# Fitting a minibinder to a fungal lectin domain

Our target is a ricin B lectin domain-containing protein from the fungus Rhizoctonia solani. Its site consists mostly of loops, where prolines, glycines and aromatic rings lie beside exposed backbone.

Here is the target: MPVPLSPGLYKISTETPNGKLYVGVRPGSSPNVAGGFPVIVGPDSSSSLIELCPLEGLKYELRLFHHGGQSLGYKINQFEQGKEVVAMPNREAAEWVITDGRNPEKHRIRTIQSNLFWTTKGSASDGAPVALSPSESEGGETTDWEIEFQRSE

And here is our starting design, a helical minibinder of 67 residues: MTEAEIYLIFFEASIEDLEKRLKKGKNVDEEKKYLKKWFETFKSKYGDKYPEEYKKMKKLYEKVKNR

Structure prediction before any mutation:
Amino acid sequence: MPVPLSPGLYKISTETPNGKLYVGVRPGSSPNVAGGFPVIVGPDSSSSLIELCPLEGLKYELRLFHHGGQSLGYKINQFEQGKEVVAMPNREAAEWVITDGRNPEKHRIRTIQSNLFWTTKGSASDGAPVALSPSESEGGETTDWEIEFQRSE
Amino acid sequence: MTEAEIYLIFFEASIEDLEKRLKKGKNVDEEKKYLKKWFETFKSKYGDKYPEEYKKMKKLYEKVKNR
């Protein structure tokens, strides 16, 4: 049974064959006119502090600490069920469910309704997007994330 | 929205957050470092292409850079 995460500031990361990569936004990324600022993985030095805002159940709103609390959401296009996690300007964010991961002490982060999980594709490297995919896909290990408490807000 | 407009929205939100922390008497050294990096990147990528957004970005940055 997953234990609810406390409110606070966290770093989110995943293990890849190329090492541990951290979730963040970078000034060099190009914003999408329809969808906000890309959320990517990279080294710890480029990670973002993410505020976990618990809601009912195991649901959370996730906000970037250093960018005015901009909420993390995602873009869905007409061809796929959700492509990538993005930081949204001043919008009510997508709510996320955070449950136990496939590996000990890891987590999965998913949409509420469509069960799309945060993932990195293949052998992700510095700059790769955080994507959304169904859990049924054969890339299961890439859906495990470490959500590491840094400090209280 | 253009890329520059989205970037400016992020920058404005960051400025507001920094100002709130200053009102509470909190340290803002990390926030200022972040803002400097974001401002310099915007100037480099978009400054010539989006002069009006750059002008707004610069005005916002100057308000907080010396605080």

The structures and outcomes we will discuss are a model's predictions, plausible but untested by experiment. Each trial alters the working design, meaning the best binder so far, and is judged against it. All changes are in the binder.

## 1. E30S and K45D

We begin on helix 2, where Glu30 grazes target His66, and Lys45 hydrogen-bonds to target Ser30 and the Gly28 backbone. With both changed, predicted affinity decreases, and the binder cannot be placed reliably. Perhaps aspartate fails to replace lysine as a hydrogen-bond donor, though either change could be responsible.

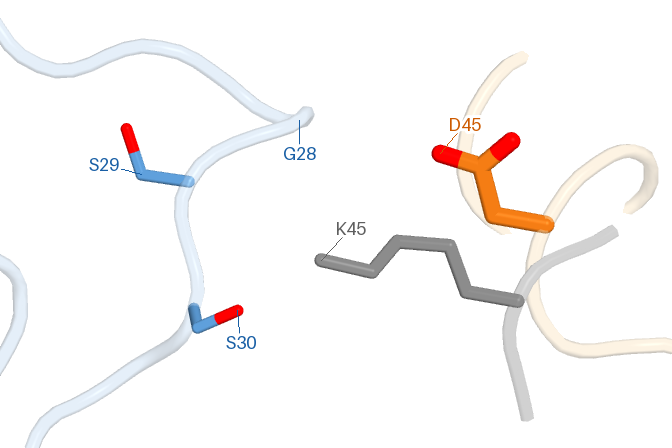
K45D near target Gly28 and Ser30, with the old side chain gray, the new one orange and target residues blue. Each close-up shows one of several predicted models, with close polar atoms joined by dashes; the text counts only contacts that most of the models share.

## 2. Y7Q and Y46F

Tyr7, on helix 1, rests against target Pro27 and Phe37 and hydrogen-bonds to the Pro27 backbone. Tyr46, on helix 2, skims target Ser29 through Pro31. This variant is inferior by the score. Its placement is uncertain, so we have no contacts to explain why.

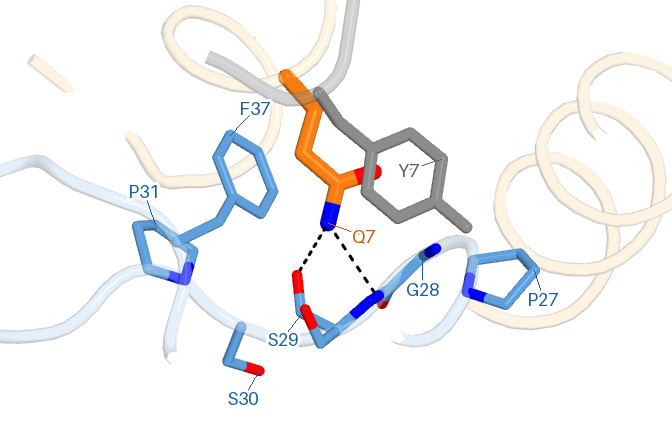
Y7Q beside target Pro27, Pro31 and Phe37.

## 3. F10Y and A13R

Now two helix 1 side chains grow. Phe10 lies against target Phe37, His67, Gln70 and Ala87, while Ala13 brushes the target's His67 loop. Predicted affinity decreases, and no dependable arrangement emerges. Crowding is one possible reason.

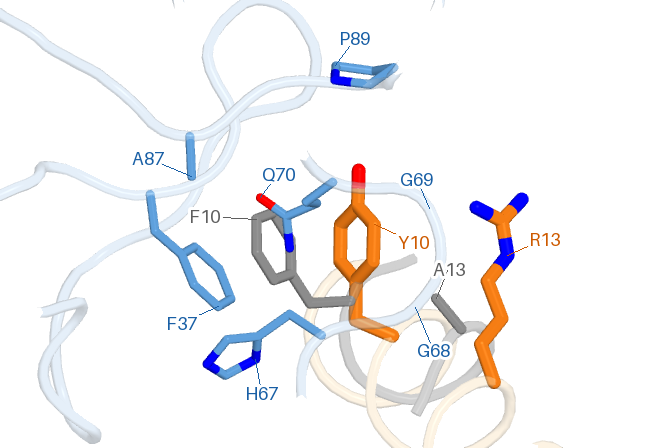
F10Y and A13R near target Phe37, His67, Gly68 and Gln70.

## 4. I6V and A13G

Here two helix 1 residues each lose a carbon: Ile6, which touches target Pro31 and Val33, and Ala13, beside target Gly68. Predicted affinity increases greatly, and both changes enter the working design.

Val6 keeps target Pro31 and settles against Gly35, Gly36 and Phe37, while binder Glu31 gains target His66. Smaller side chains may let the helix sit closer to these loops, but we cannot divide the credit.

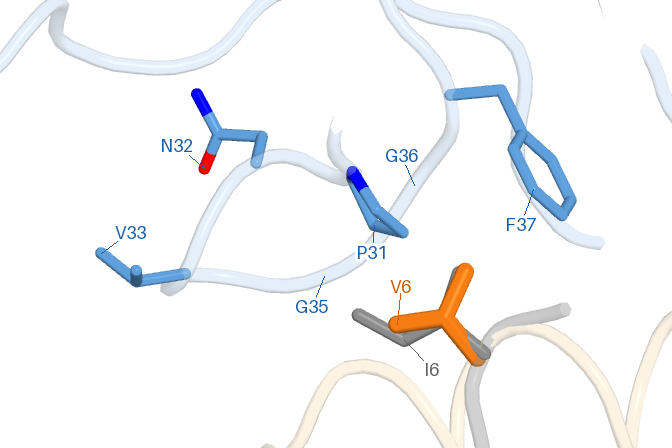
I6V among target Pro31, Val33, Gly35 and Phe37.

## 5. E3R, V6N and D17A

Along helix 1, Glu3 touches target Pro31, Val6 sits between target Pro31 and Phe37, and Asp17 hydrogen-bonds to the target's Gly69 backbone. The result is far inferior by the score.

Arg3 keeps its contact, but Asn6 retains only target Gly35, and Ala17 meets target Gly68 without the hydrogen bond. Polar asparagine probably suits valine's nonpolar patch poorly, although the other changes may contribute.

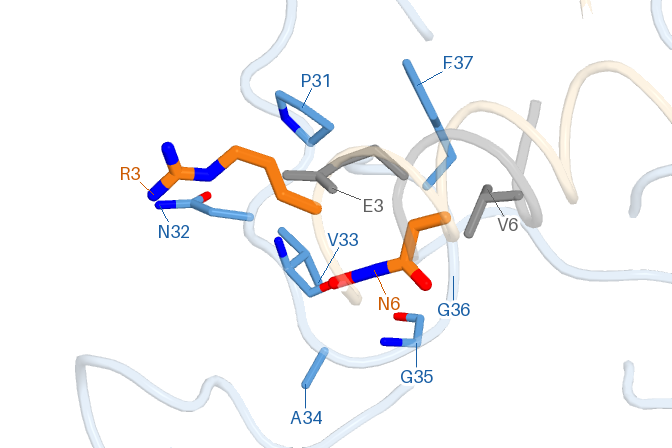
V6N and E3R near target Pro31, Gly35 and Phe37.

## 6. D17Y, W38M and K45Q

Asp17 and Lys45 bond to the target backbone at Gly69 and Gly28, respectively. Trp38, on helix 2, covers target Val25, Arg26, Pro27, Phe37 and His67. Replace all three, and predicted affinity decreases.

The binder shifts. Tyr17 hydrogen-bonds to target Glu51 and lies against Arg63 and Phe65, but Met38 and Gln45 make no lasting contact. The losses on helix 2 seem to outweigh what tyrosine adds.

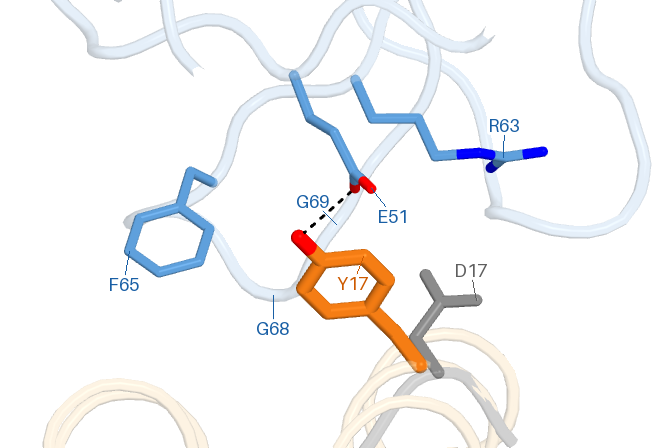
D17Y near target Glu51, Arg63 and Phe65, with the old binder laid onto the new pose.

## 7. F10A, L18V and E31Q

On helix 1, Phe10 now touches target Phe37 and His67, and Leu18 has no regular partner. Glu31, on helix 2, hydrogen-bonds to target His66. This combination is superior by the score, so all three changes carry forward.

Ala10 fits against target Phe37 and Gln70, and Gln31 bonds to the target's Phe65 backbone. Notice also a new backbone-to-backbone hydrogen bond between binder Ser14 and target Gly68. Removing the ring plausibly permits that close approach.

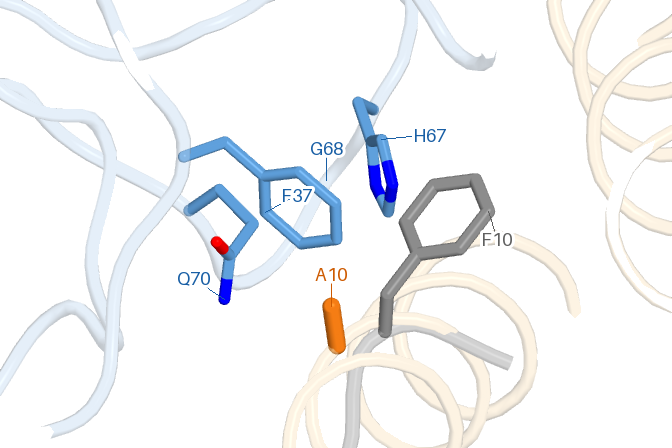
F10A beside target Phe37, His67 and Gln70.

## 8. W38L and Y46N

Back on helix 2, Trp38 spans target Val25, Pro27, Phe37 and His67, and Tyr46 just reaches target Pro31. Predicted affinity decreases sharply. Neither replacement holds a contact, and binder Thr41 loses target Pro27. Leucine, although hydrophobic, may be too short to bridge the gap.

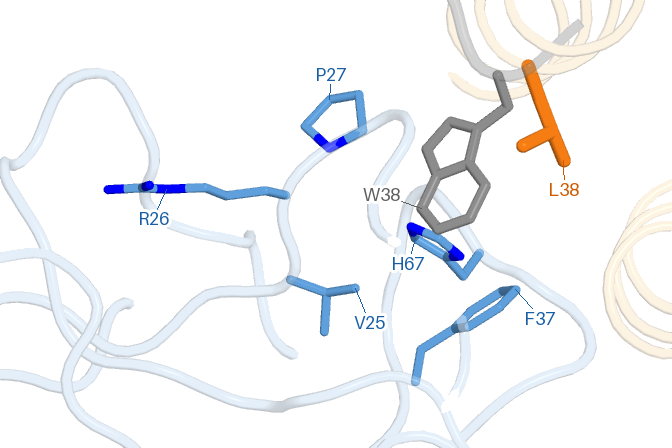
W38L near target Val25, Pro27, Phe37 and His67.

## 9. F11L, G13Y and R21M

On helix 1, Phe11 has no consistent target contact, and Gly13 skims target Gly68 and Gly69. Arg21 lies on target Phe65 and forms a salt bridge with Glu153. By the score, this variant is far inferior.

Tyr13 reaches target Asn90 and Arg91, but Met21 loses both of arginine's partners. The missing charge is a likely cost, and bulk at position 13 may be another.

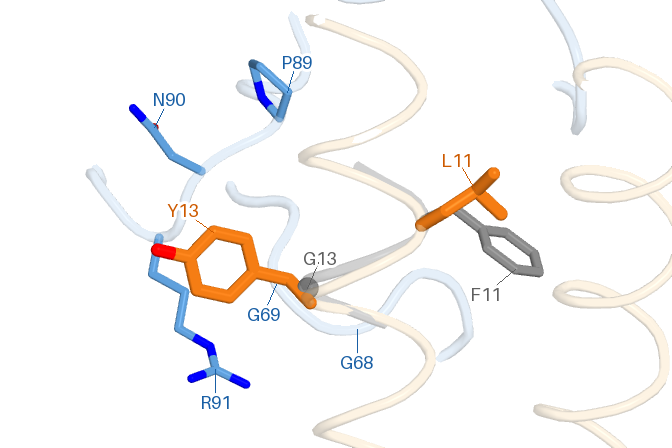
G13Y and F11L with target Gly68, Asn90 and Arg91.

## 10. D17N and Q31A

Asp17 rests on target Gly68, while Gln31 touches target Phe65 and bonds to its backbone. Predicted affinity decreases steeply.

Ala31 hardly reaches that phenylalanine. Asn17 takes up a bond to its backbone, but binder Ser14 loses its backbone link to target Gly68. This suggests that a hydrogen bond from elsewhere need not seat the binder equally well.

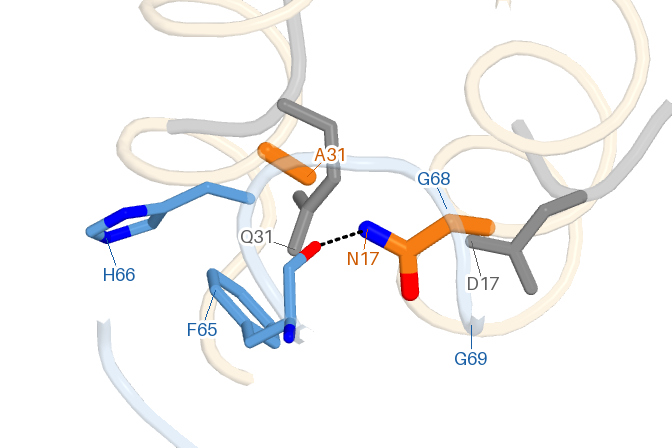
D17N and Q31A beside target Phe65, His66 and Gly68.

## 11. A10V and G13A

These are modest enlargements, at Ala10 against target Phe37 and Gln70, and at Gly13 beside target Gly68 and Gly69. Predicted affinity is essentially unchanged, and the working design stays.

Val10 keeps only target Gln70, Ala13 meets target Gly69, and binder Ser14 gains a hydrogen bond to target Gln70. Apparently this face tolerates a little extra volume.

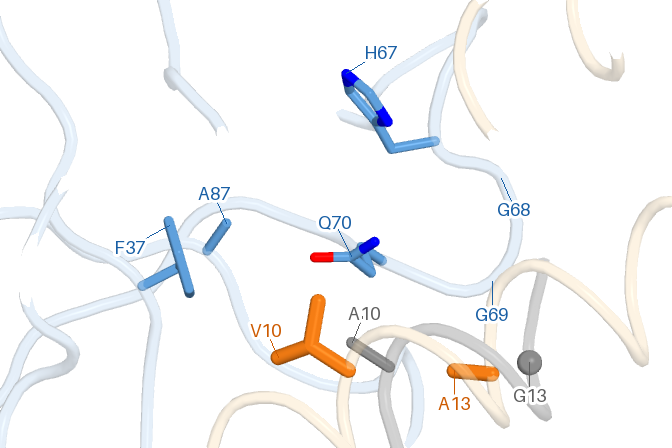
A10V and G13A near target Phe37, Gly69 and Gln70.

## 12. Y7I and W38R

Now two aromatic residues go. Tyr7 bonds to the target's Pro27 backbone and touches Phe37, while Trp38 covers target Val25, Pro27, Phe37 and His67. Predicted affinity increases, and the working design takes both changes.

Ile7 nestles against target Pro31 and Phe37, and Arg38 lies on target Pro27. Helix 1 also engages another loop: Ala10 forms a backbone hydrogen bond with target Pro89, and Ile9 meets target Asn90. Shedding the rings may allow this seating, with arginine long enough to preserve contact.

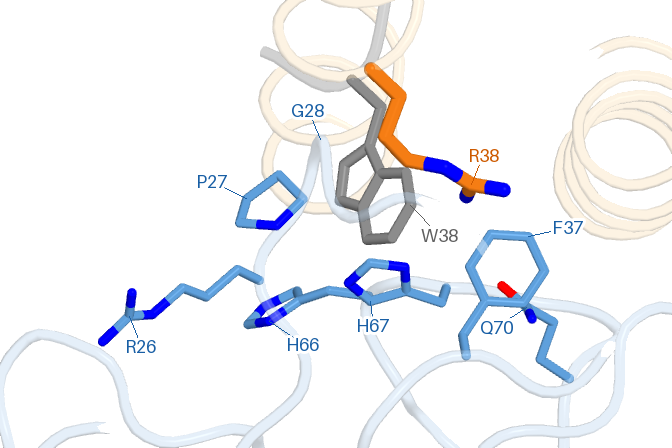
W38R among target Pro27, Phe37 and His67.

## 13. I7R, R21L and R38A

Ile7 occupies the target's Pro31 and Phe37 patch, Arg21 pairs with target Glu153, and Arg38 touches target Pro27. The variant proves far inferior by the score, with no trustworthy placement. We can only suspect the costs of putting charge on a nonpolar patch and removing both existing arginines.

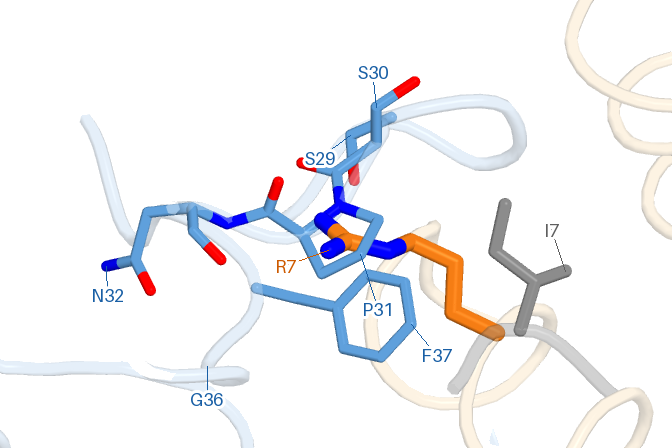
I7R near target Pro31 and Phe37, with the variant laid onto the earlier design's pose.

## 14. E30Q and R38E

Here we alter charges on helix 2, where Glu30 forms a salt bridge with target Arg151 and Arg38 rests on target Pro27. Predicted affinity decreases greatly.

Gln30 still hydrogen-bonds to that arginine, and Glu38 still touches the proline. However, helix 1 loses its backbone bonds to target Pro89 and Gly68. Altered charges on one helix may therefore unsettle the other.

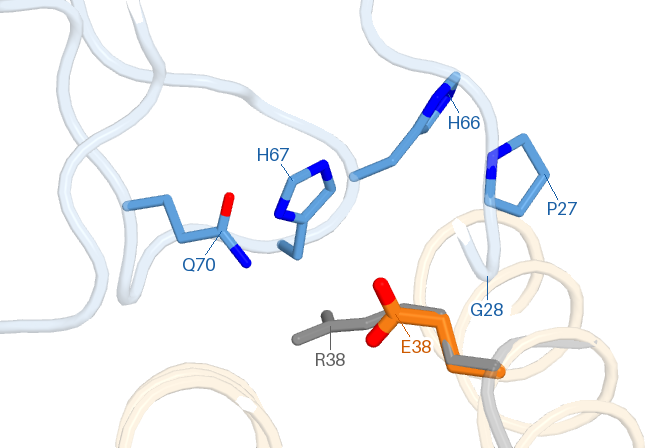
R38E beside target Pro27, Gly28 and His67.

## 15. A10F and Y46F

Ala10 sits against target Phe37, Gln70 and Pro89, and Tyr46 now hydrogen-bonds to target Ser30. The pair of changes is far inferior by the score.

Phe46, lacking the hydroxyl, loses its contact. Phe10 adds target Met88 but gives up the backbone bond to Pro89, while binder Val6 and Ile9 lose packing. The ring probably props the helix away.

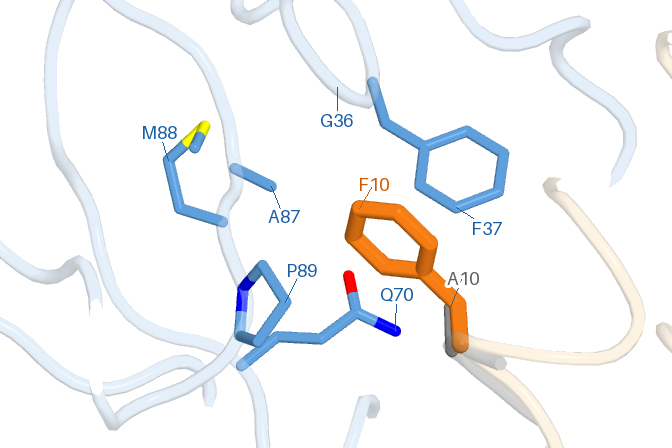
A10F among target Phe37, Gln70, Met88 and Pro89.

## 16. A10F, F39Y and K63R

The same change at Ala10, beside target Pro89, now has different company. Neither Phe39 on helix 2 nor Lys63 on helix 3 holds a target contact. Predicted affinity decreases markedly.

Tyr39 and Arg63 remain unengaged, and the same helix 1 contacts disappear. That repetition points toward Phe10, although it is never tested alone.

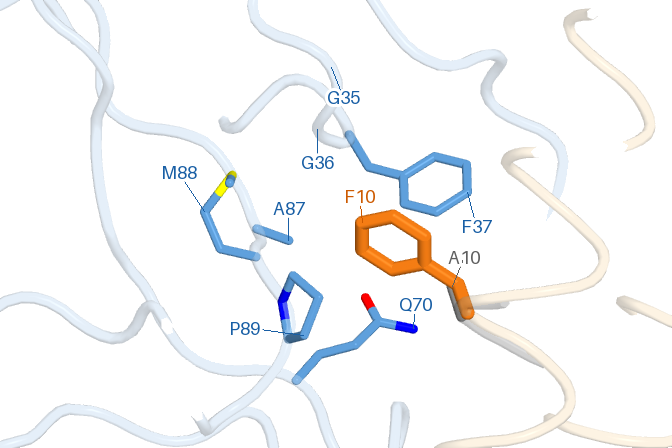
A10F with target Gly35, Phe37, Met88 and Pro89.

## 17. D17Y and R38Q

Asp17 touches target Gly68, and Arg38 touches target Pro27. By the score, the variant is inferior.

Tyr17 spreads over target Gly68 and Gly69, but Gln38 merely brushes target His67, and the backbone-to-backbone bonds with target Pro89 and Gly68 vanish. Either the added bulk or the shorter reach could disturb the fit.

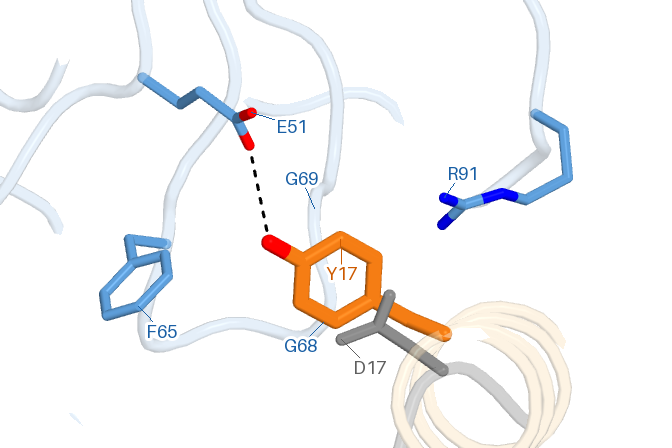
D17Y near target Phe65, Gly68 and Gly69.

## 18. I9Q, Y34F and T41L

Ile9, on helix 1, meets target Asn90. On helix 2, Tyr34 lies against target Pro27 and His66, and Thr41 against target Gly28. Predicted affinity decreases substantially. The model finds no convincing arrangement, so contacts cannot tell us which change matters.

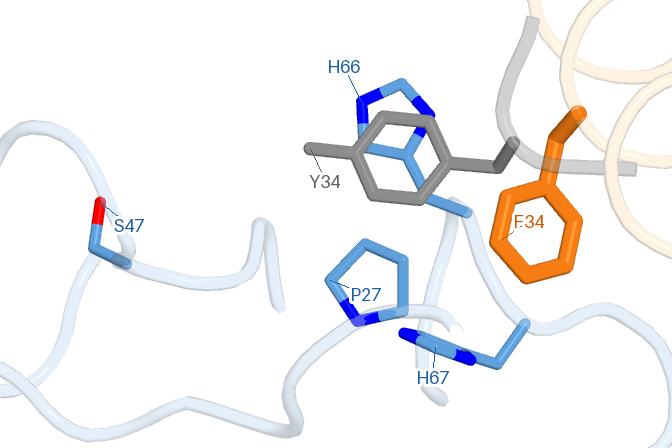
Y34F beside target Pro27, Ser47 and His66.

## 19. E16F and R21H

Both of these helix 1 residues form salt bridges, Glu16 with target Arg91 and Arg21 with target Glu153. The outcome is far inferior by the score.

Phe16 only grazes its partner, His21 has no sustained contact, and binder Ala10 loses its bond to target Pro89. The charge pairs likely help hold the helix in place.

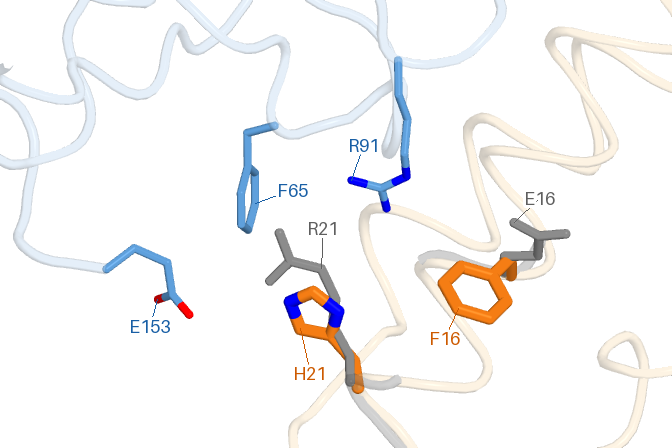
R21H and E16F near target Phe65, Arg91 and Glu153.

## What this target wants

The best design overall comes from trial 12 and is far superior to the start by the score. It carries I6V, Y7I, F10A, A13G, L18V, E31Q and W38R.

Here is its sequence: MTEAEVILIAFEGSIEDVEKRLKKGKNVDEQKKYLKKRFETFKSKYGDKYPEEYKKMKKLYEKVKNR

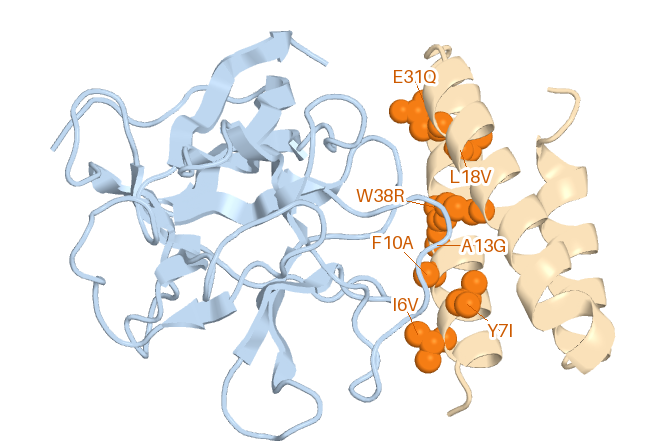
The whole final complex, with the target pale blue, the binder pale orange and side chains that differ from the start as orange spheres.

The predictions favor a compact face on helix 1. That means branched, nonpolar side chains at binder positions 6 and 7 against target Pro31 and Phe37, and small residues at 10 and 13. Together, these appear to let the binder backbone at 10 and 14 bond to target Pro89 and Gly68.

Around that center, they favor complementary charges: binder Glu16 with target Arg91, binder Arg21 and Lys26 with target Glu153, and binder Glu30 with target Arg151. On helix 2, they favor Gln31 bonding to the target's Phe65 backbone, Tyr34 and a long Arg38 against target Pro27, and Tyr46 bonding to target Ser30.

Since the changes come in groups, each preference is an inference. With that caution, the predictions argue against polar residues at binder positions 6 and 7, bulky ones at 10 and 13, shorter or acidic ones at 38, and giving up the surrounding salt bridges.